A tryptophan sits in a loop of the target, a flavodoxin-like domain-containing protein from Bacillota, offering both a broad ring for packing and an NH for hydrogen bonding. Together with a nearby helix rich in isoleucine and phenylalanine, it marks the site covered by an 88-residue helical minibinder.

Target sequence: MKTLIVYYSMSGKTKKAATERAKKEDADIFEVKKKKPYSIITAFIFGARAAMAQKTVEIEELGCDFASYDKIILATPIWGGFPAPPTNNVIAMLPSGKEVELIFTSGGGGSTKCLDKVKALIEKQDCKVVGYVDIKVAK

Starting binder: MEELEKKIEKALEEFFKDKSEEDPEEAFVKAFKKYGVDVSKFSPEELEQYANISEEEADEILQNEKLFKKGIKALAKIIAKALKEKSS

Predicted complex (target, then binder):
């Protein structure tokens, strides 16, 4: 089974979790980047609002080839109870027939409210959610 | 200042409740206009100069519901300060 980890990270906490998983599973890893990075204020106002609405944003070209992988691991912070917006872009680009695992970073298990809605987006791509992990990253 | 901060806080609460497909920047201006506050004078970048928290702190606030509510109050103070300085 060939695995790709795709992650979005603002402060580096999700990057750490994704990097550790990639080493453990000998998986390839790719960072999705927003074209105009969030600042502190724009993340709070616009990033949180877009996350809650499950919106996509403008991202830098996604230079990974999903077709080469059997399993995709999506790692993202949870903002306002939902994945940060660049994760929605990655979900919308998934080819059919992939197994998907979710790694959420949150302050205290805040991902439970969004799980069914995130699964629905992934299943719309004809992919299967095979598991999830919520990692507490509070100080 | 406290009255302006309260208006801004209410506008922010309404902005975050509205999950319409409206452009977030337009929704922001519209929500504030409803409460008599004109924020069309600002770019988001201009508000950054009033922020006194780190990216790590912002990420933490975004990821915790209780902290997010306190963050709205802090954000209201930041916006109120910016508006006061621009209106003089």
């Amino acid at each position: 089974m060939k695995t790709l980890i795709v992650y979005y990270s603002m402060s580096g906490k999700t990057k750490k979790a994704a990097t550790e998983r990639a080493k453990k599973e000998d998986a390839d890893i790719f960072e999705v980047k927003k074209k105009k990075p969030y600042s502190i204020i724009t993340a709070f106002i616009f990033g949180a609002r877009a996350a809650m609405a499950q919106k996509t944003v403008e991202i830098e070209e996604l230079g990974c080839d999903f077709a080469s992988y059997d399993k995709i691991i999506l790692a993202t912070p949870i903002w306002g109870g939902f994945p940060a917006p660049p994760t929605n872009n990655v979900i919308a680009m998934l080819p059919s027939g992939k197994e998907v695992e979710l790694i959420f970073t949150s302050g205290g298990g805040g991902s439970t409210k969004c799980l069914d809605k995130v699964k629905a987006l992934i299943e719309k791509q004809d992919c299967k959610v095979v598991g999830y992990v919520d990692i507490k990253v509070a100080k | 200042m406290e009255e302006l901060e309260k208006k801004i806080e209410k506008a922010l609460e309404e902005f975050f409740k509205d999950k319409s497909e409206e452009d977030p920047e337009e929704a922001f201006v519209k929500a504030f206009k409803k409460y008599g506050v004109d924020v069309s004078k600002f770019s988001p970048e201009e508000l950054e100069q009033y922020a006194n928290i780190s990216e790590e702190e912002a990420d933490e606030i975004l990821q915790n519901e209780k902290l997010f509510k306190k963050g709205i109050k802090a954000l209201a103070k930041i916006i109120a300060k910016a508006l006061k300085e621009k209106s003089s």

All structures here, and all gains, losses and unchanged outcomes, are computed estimates rather than measurements. Each round alters the working design, the best binder so far.

Binder Phe28 rests against target Ile45 and Phe46, while binder Glu48 hydrogen-bonds to target Ser39 and the backbone of Ile40 and Ile41. What follows from changing phenylalanine 28 to tyrosine and glutamate 48 to aspartate?

Result: Predicted binding is stronger, and both replacements are kept. Tyr28 touches the same residues, and Asp48 still bonds to target Ser39 and the Ile41 backbone. A short carboxylate may suit the exposed NH groups at the start of this target helix, but either replacement could be responsible.

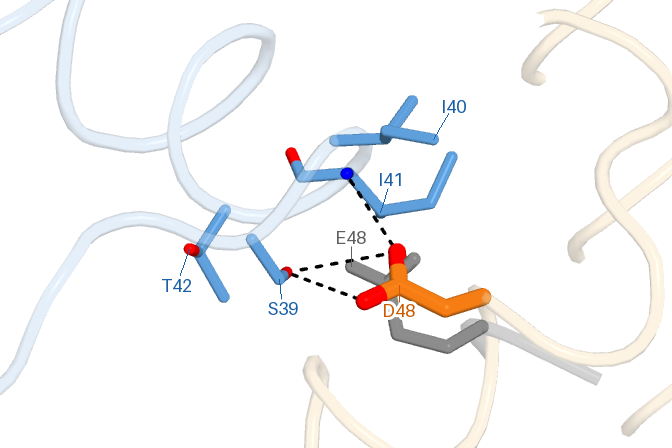
Glutamate 48 to aspartate beside target Ser39, Ile40, Ile41 and Thr42, with the old side chain gray, the new one orange and the target blue. In every panel, a dashed line is a polar contact in that particular model; only those that persist from model to model count as bonds in the text.

Glu22, in a binder loop, only grazes target Arg49 and Lys55. What does changing glutamate 22 to tyrosine do?

Result: Predicted binding is about the same, so Glu22 stays. The ring merely brushes target Lys55, probably too peripheral to matter.

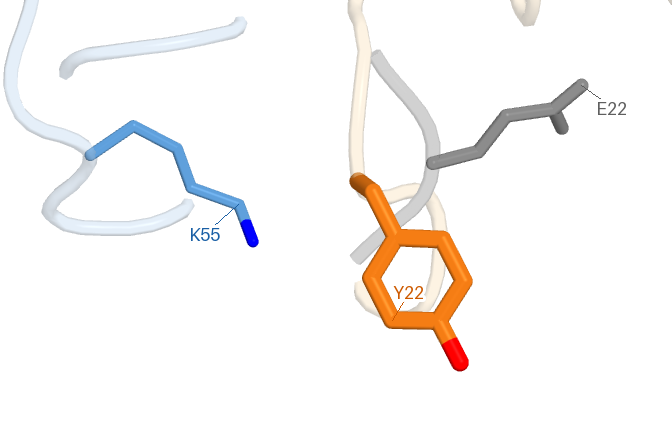
Glutamate 22 to tyrosine, with target Lys55.

In the binder's fourth helix, Asp59 hydrogen-bonds to target Ser11 and Trp79, the loop tryptophan. How does aspartate 59 to tyrosine fare?

Result: The prediction hardly moves, and the working design stands. Tyrosine lies against target Ser11 without the hydrogen bonds. Its larger surface may make up for whatever aspartate contributes.

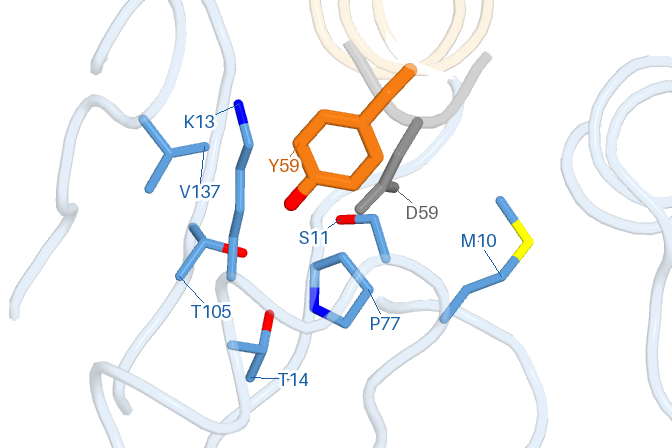
Aspartate 59 to tyrosine among target Met10, Ser11, Lys13, Thr14, Pro77, Thr105 and Val137.

With binder Asp59 still bonded to target Ser11 and Trp79, what about aspartate 59 to glutamate?

Result: This variant is predicted to bind more tightly and becomes the working design. Glu59 retains those bonds and also reaches the backbone of target Ser11. The extra methylene plausibly seats the carboxylate better in the loop.

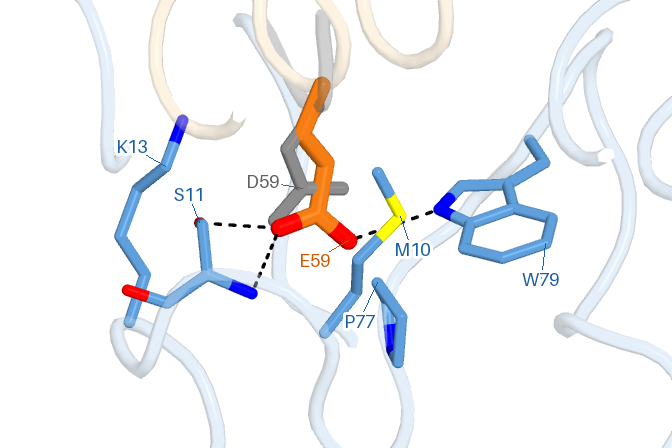
Aspartate 59 to glutamate, with target Met10, Ser11, Lys13, Pro77 and Trp79.

Leu47, in the binder's third helix, leans on target Ile41. What comes of changing leucine 47 to tyrosine?

Result: Predicted binding is weaker, so leucine remains. Tyrosine still meets target Ile41, but binder Asp48 loses its bond to the target's Ile40 backbone. The bulky ring may disturb its neighbour's fit.

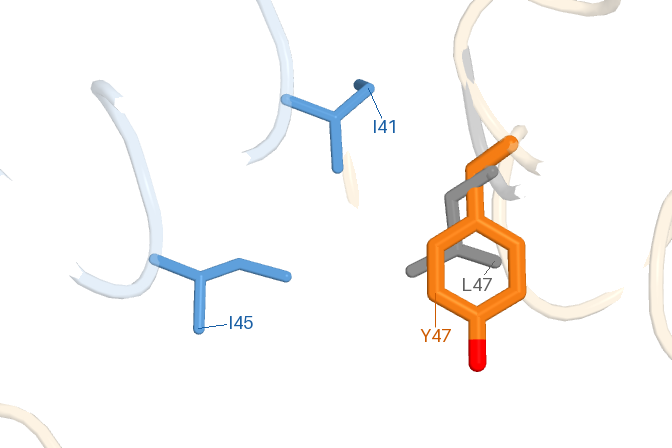
Leucine 47 to tyrosine near target Ile41 and Ile45.

Phe15, in the binder's first helix, contacts target Ile45 and Arg49, and its backbone bonds to that arginine. How does the design respond to phenylalanine 15 to leucine?

Result: It is predicted to bind more weakly, and Phe15 is retained. Leucine keeps the contacts with target Arg49 but misses Ile45, and binder Asp18 loses its salt bridge to the arginine. The ring's reach seems necessary to span this patch.

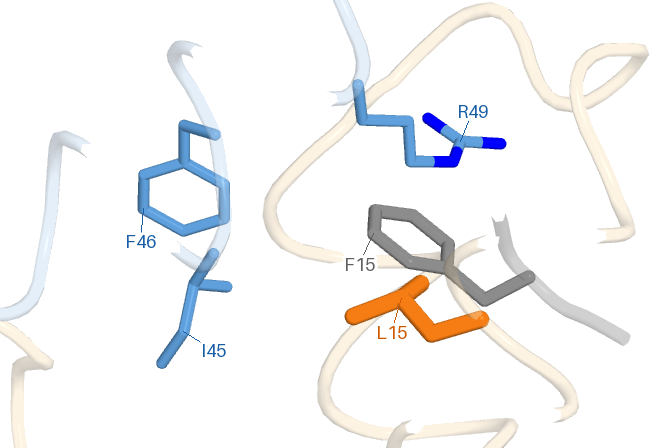
Phenylalanine 15 to leucine, with target Ile45, Phe46 and Arg49.

Ala58, in the binder's fourth helix, touches target Ile40. What is the effect of alanine 58 to isoleucine?

Result: Stronger predicted binding brings Ile58 into the working design. It contacts target Phe44 as well as Ile40, probably burying hydrophobic surface that a methyl group leaves uncovered.

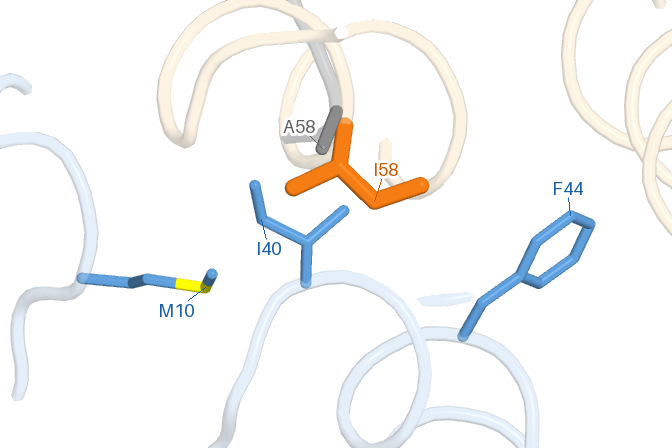
Alanine 58 to isoleucine beside target Met10, Ile40 and Phe44.

Binder Leu47 and Ala51 touch target Ile41, binder Asp48 bonds to the start of that helix, and binder Glu65 skims target Lys113. What happens on combining leucine 47 to methionine, aspartate 48 to glutamate, alanine 51 to arginine and glutamate 65 to aspartate?

Result: Predicted binding is much weaker, and all are discarded. Asp65 forms a salt bridge with target Lys113, and Met47 and Arg51 still meet target Ile41, but Glu48 lacks the bonds to target Ser39 and the Ile40 backbone. That loss, or a long charged arginine on a hydrophobic surface, may contribute, though the effects cannot be separated.

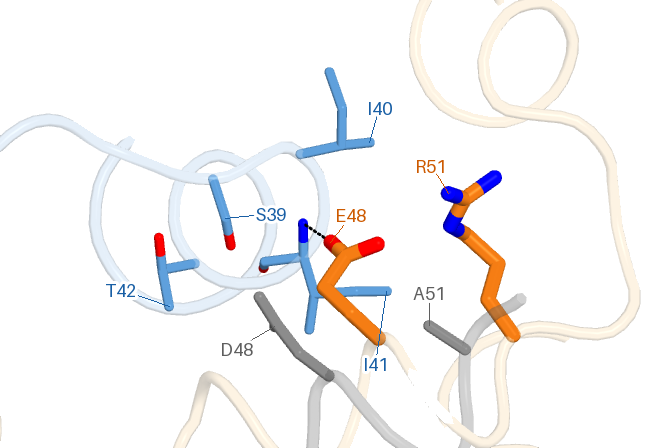
Aspartate 48 to glutamate and alanine 51 to arginine, with target Ser39, Ile40, Ile41 and Thr42.

Gln63 ends the binder's fourth helix, hydrogen-bonding to target Lys13, Thr105 and Gly107, while Gly71 in its fifth helix scarcely reaches target Phe44. What about glutamine 63 to lysine with glycine 71 to isoleucine?

Result: The pair is predicted to bind far more weakly and is dropped. Ile71 meets target Phe44, but binder Phe68 loses that contact, and Lys63 only brushes target Gly110. Losing glutamine's bonding network is a plausible cause, as is crowding by the isoleucine.

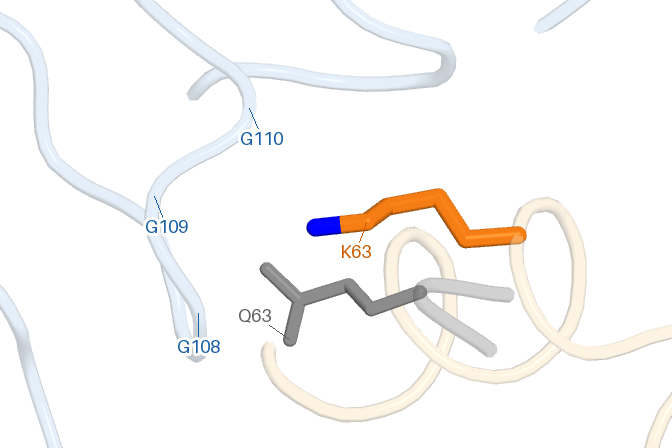
Glutamine 63 to lysine near target Gly108, Gly109 and Gly110, with the old binder laid onto the new pose.

Binder Glu59 bonds to target Trp79 and to the side chain and backbone of Ser11. Where does glutamate 59 to isoleucine lead?

Result: Predicted binding becomes much weaker, so glutamate stays. Isoleucine rests on target Met10 and Ser11 without hydrogen bonds. Since tyrosine also lacks them yet matches aspartate, the cost may combine the loss of glutamate's better-placed bonds with an awkward branched shape.

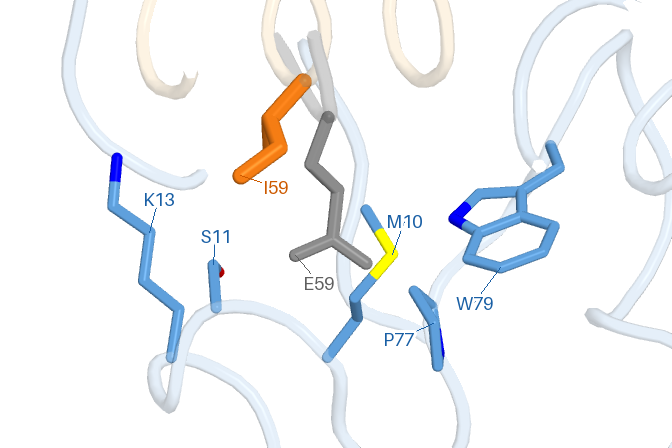
Glutamate 59 to isoleucine among target Met10, Ser11, Lys13, Pro77 and Trp79.

Gln49, in the binder's third helix, has no lasting contact with the target. What does glutamine 49 to proline do?

Result: There is no appreciable change in predicted binding, and Gln49 remains. Proline likewise makes no steady contact. It often disrupts helices, but appears tolerated here.

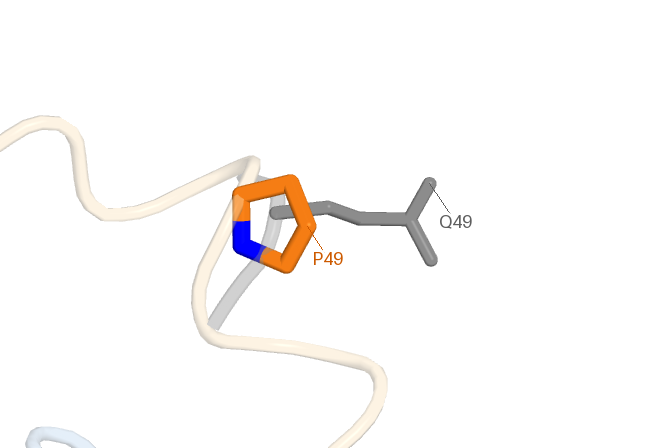
Glutamine 49 to proline, with no target residue close enough to draw.

Glu56, in the binder's fourth helix, lightly touches target Ser11 and Lys13. How does glutamate 56 to threonine compare?

Result: The two are predicted to bind about equally, leaving the working design unchanged. Threonine's contacts are just as faint, suggesting that this charge contributes little.

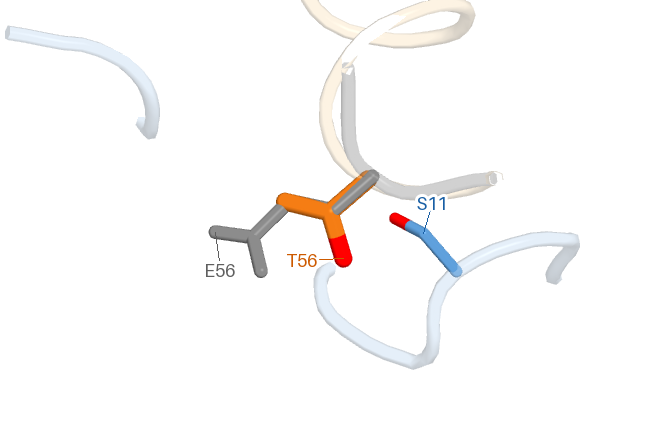
Glutamate 56 to threonine near target Ser11.

Binder Asp48 hydrogen-bonds to target Ser39 and the backbone of Ile40 and Ile41. What follows from aspartate 48 to valine?

Result: The variant is predicted to bind more weakly and is set aside. Valine touches target Ile41, but its side chain cannot accept hydrogen bonds. Despite the surrounding isoleucines, this spot seems to need a polar cap for the helix.

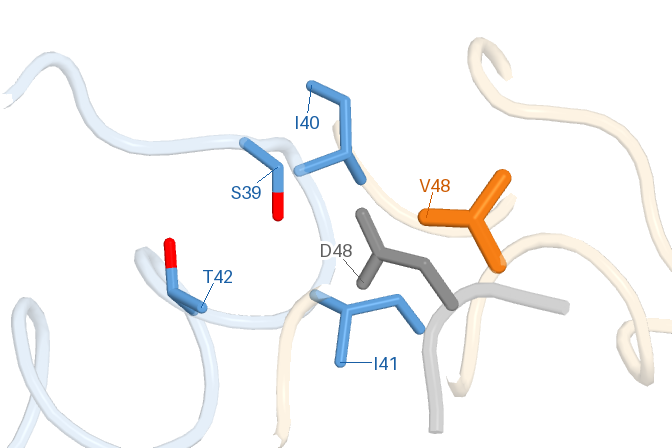
Aspartate 48 to valine beside target Ser39, Ile40, Ile41 and Thr42.

Binder Phe16 nestles among target Phe44, Ile45, Arg49 and Met52, binder Glu60 grazes target Lys13 and Lys139, and binder Lys6 and Lys66 make no persistent contact. What comes of lysine 6 to arginine, phenylalanine 16 to tyrosine, glutamate 60 to tryptophan and lysine 66 to glutamate together?

Result: Predicted binding is stronger, and all four carry forward. Tyr16 preserves the ring's packing and adds a hydrogen bond to the backbone of target Phe44, while Trp60 lies against target Lys139. Arg6 and Glu66 stay off the interface, so the aromatic replacements are the likelier contributors, though neither is tested alone.

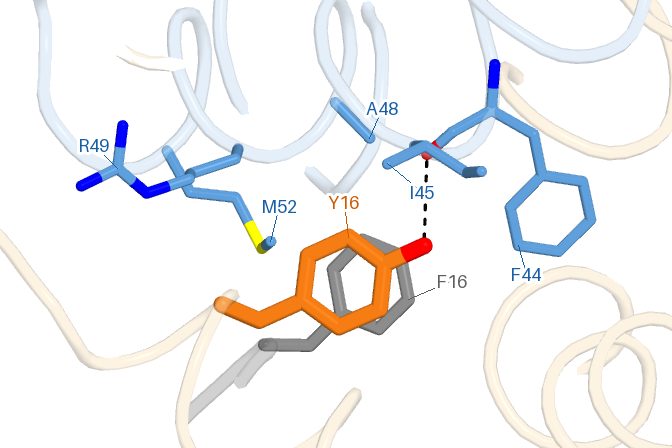
Phenylalanine 16 to tyrosine among target Phe44, Ile45, Ala48, Arg49 and Met52.

Glu21, in a binder loop, makes glancing contact with target Lys55. What is the effect of glutamate 21 to aspartate?

Result: Predicted binding holds level, and Glu21 stays. Aspartate does form a salt bridge with target Lys55, but such pairs at an interface's edge may gain little over contact with water.

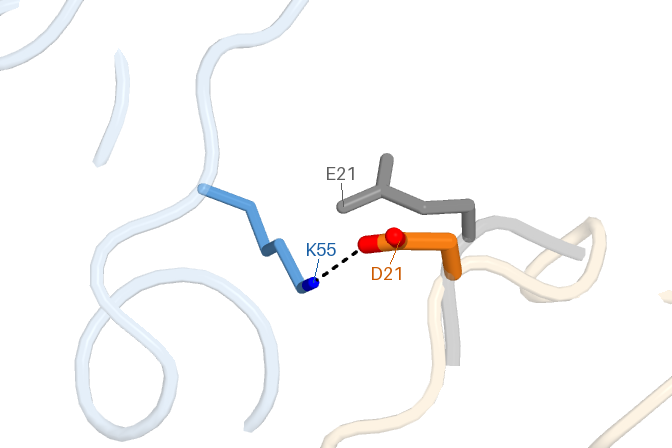
Glutamate 21 to aspartate, with target Lys55.

Binder Leu47 touches target Ile41, and binder Ile58 covers target Ile40 and Phe44. Binder Asn64 and Gly71 just reach target Gly107 and Phe44, respectively. What happens with leucine 47 to methionine, isoleucine 58 to valine, asparagine 64 to leucine and glycine 71 to tryptophan?

Result: Far weaker predicted binding rules out the set. The binder cannot be placed reliably on the target, so no contacts explain the result. Crowding by Trp71 is only a guess.

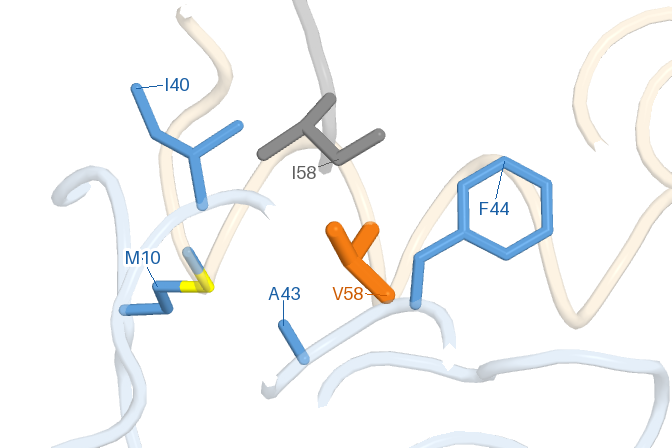
Isoleucine 58 to valine near target Met10, Ile40, Ala43 and Phe44, with the variant laid onto the earlier design's pose.

Binder Tyr16 lies along the target helix and bonds to its Phe44, which binder Gly71 grazes. The backbone of binder Lys19 bonds to target Lys55, and binder Glu59 engages target Met10, Ser11, Pro77 and Trp79. How do tyrosine 16 to leucine, lysine 19 to glycine, glutamate 59 to aspartate and glycine 71 to isoleucine fare together?

Result: This combination is predicted to bind much more weakly and is not adopted. Leu16 loses target Phe44 and Ile45, and Gly19 loses the bond to target Lys55. Asp59 keeps its hydrogen bonds but no longer packs against target Pro77 or Trp79, while Ile71 meets target Phe44. Reduced packing may matter, but no single replacement can be blamed.

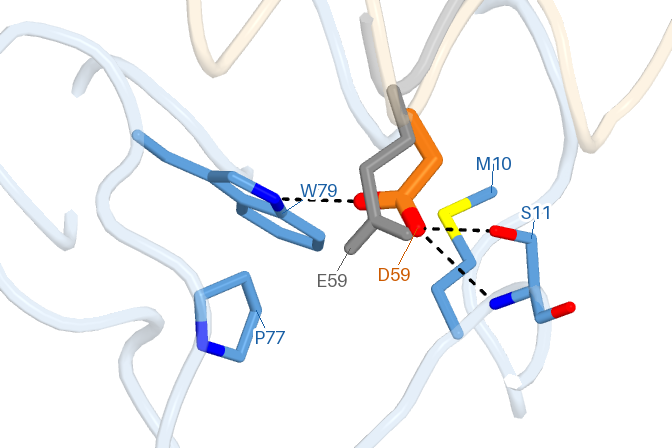
Glutamate 59 to aspartate, with target Met10, Ser11, Pro77 and Trp79.

Leu62, in the binder's fourth helix, fits among target Ala43, Phe44 and Trp79, and shares a backbone hydrogen bond with target Gly80. What does leucine 62 to valine do?

Result: Predicted binding is much weaker, and leucine is retained. Valine keeps the other contacts but loses target Ala43. It probably underfills the pocket, and its branching near the backbone also suits a helix less well.

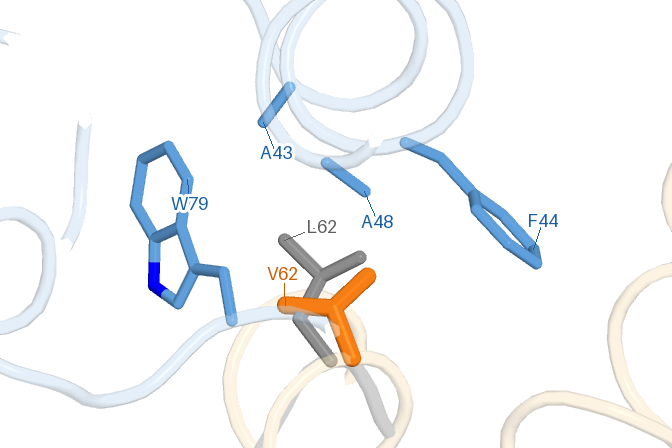
Leucine 62 to valine among target Ala43, Phe44, Ala48 and Trp79.

The best design overall is the working design from round 14, predicted to bind far more tightly than the start, with a confidently modelled interface. It carries Arg6, Tyr16, Tyr28, Asp48, Ile58, Glu59, Trp60 and Glu66.

Final binder: MEELERKIEKALEEFYKDKSEEDPEEAYVKAFKKYGVDVSKFSPEELDQYANISEEEIEWILQNEELFKKGIKALAKIIAKALKEKSS

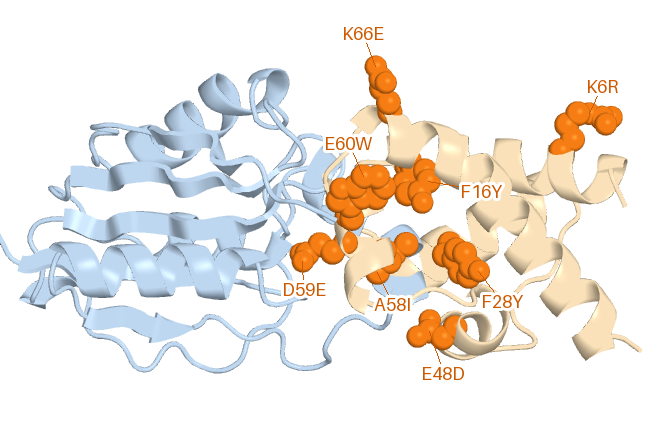
The whole final complex, with the target pale blue, the binder pale orange and side chains that differ from the start as orange spheres.

Against this target, the predictions favor close hydrophobic coverage of the helix running from Ile40 to Met52. On the binder, that means phenylalanine at 15, isoleucine at 58 and leucine at 47 and 62. Tyrosine at 16 and 28 and tryptophan at 60 also fit, although their support comes only from combined replacements.

Around that core, the predictions favor polar side chains of suitable length: binder Asp48 capping the target helix, binder Glu59 reaching target Ser11 and Trp79, and probably binder Gln63 bonding to target Thr105. They disfavor branched hydrophobic residues at binder positions 48 and 59, smaller side chains at 15 and 62, and tyrosine at 47. Every variant that enlarges binder Gly71 has much weaker predicted binding, though always alongside other replacements. The changes tried at peripheral binder positions 21, 22, 49 and 56 make little predicted difference, even when one adds a salt bridge.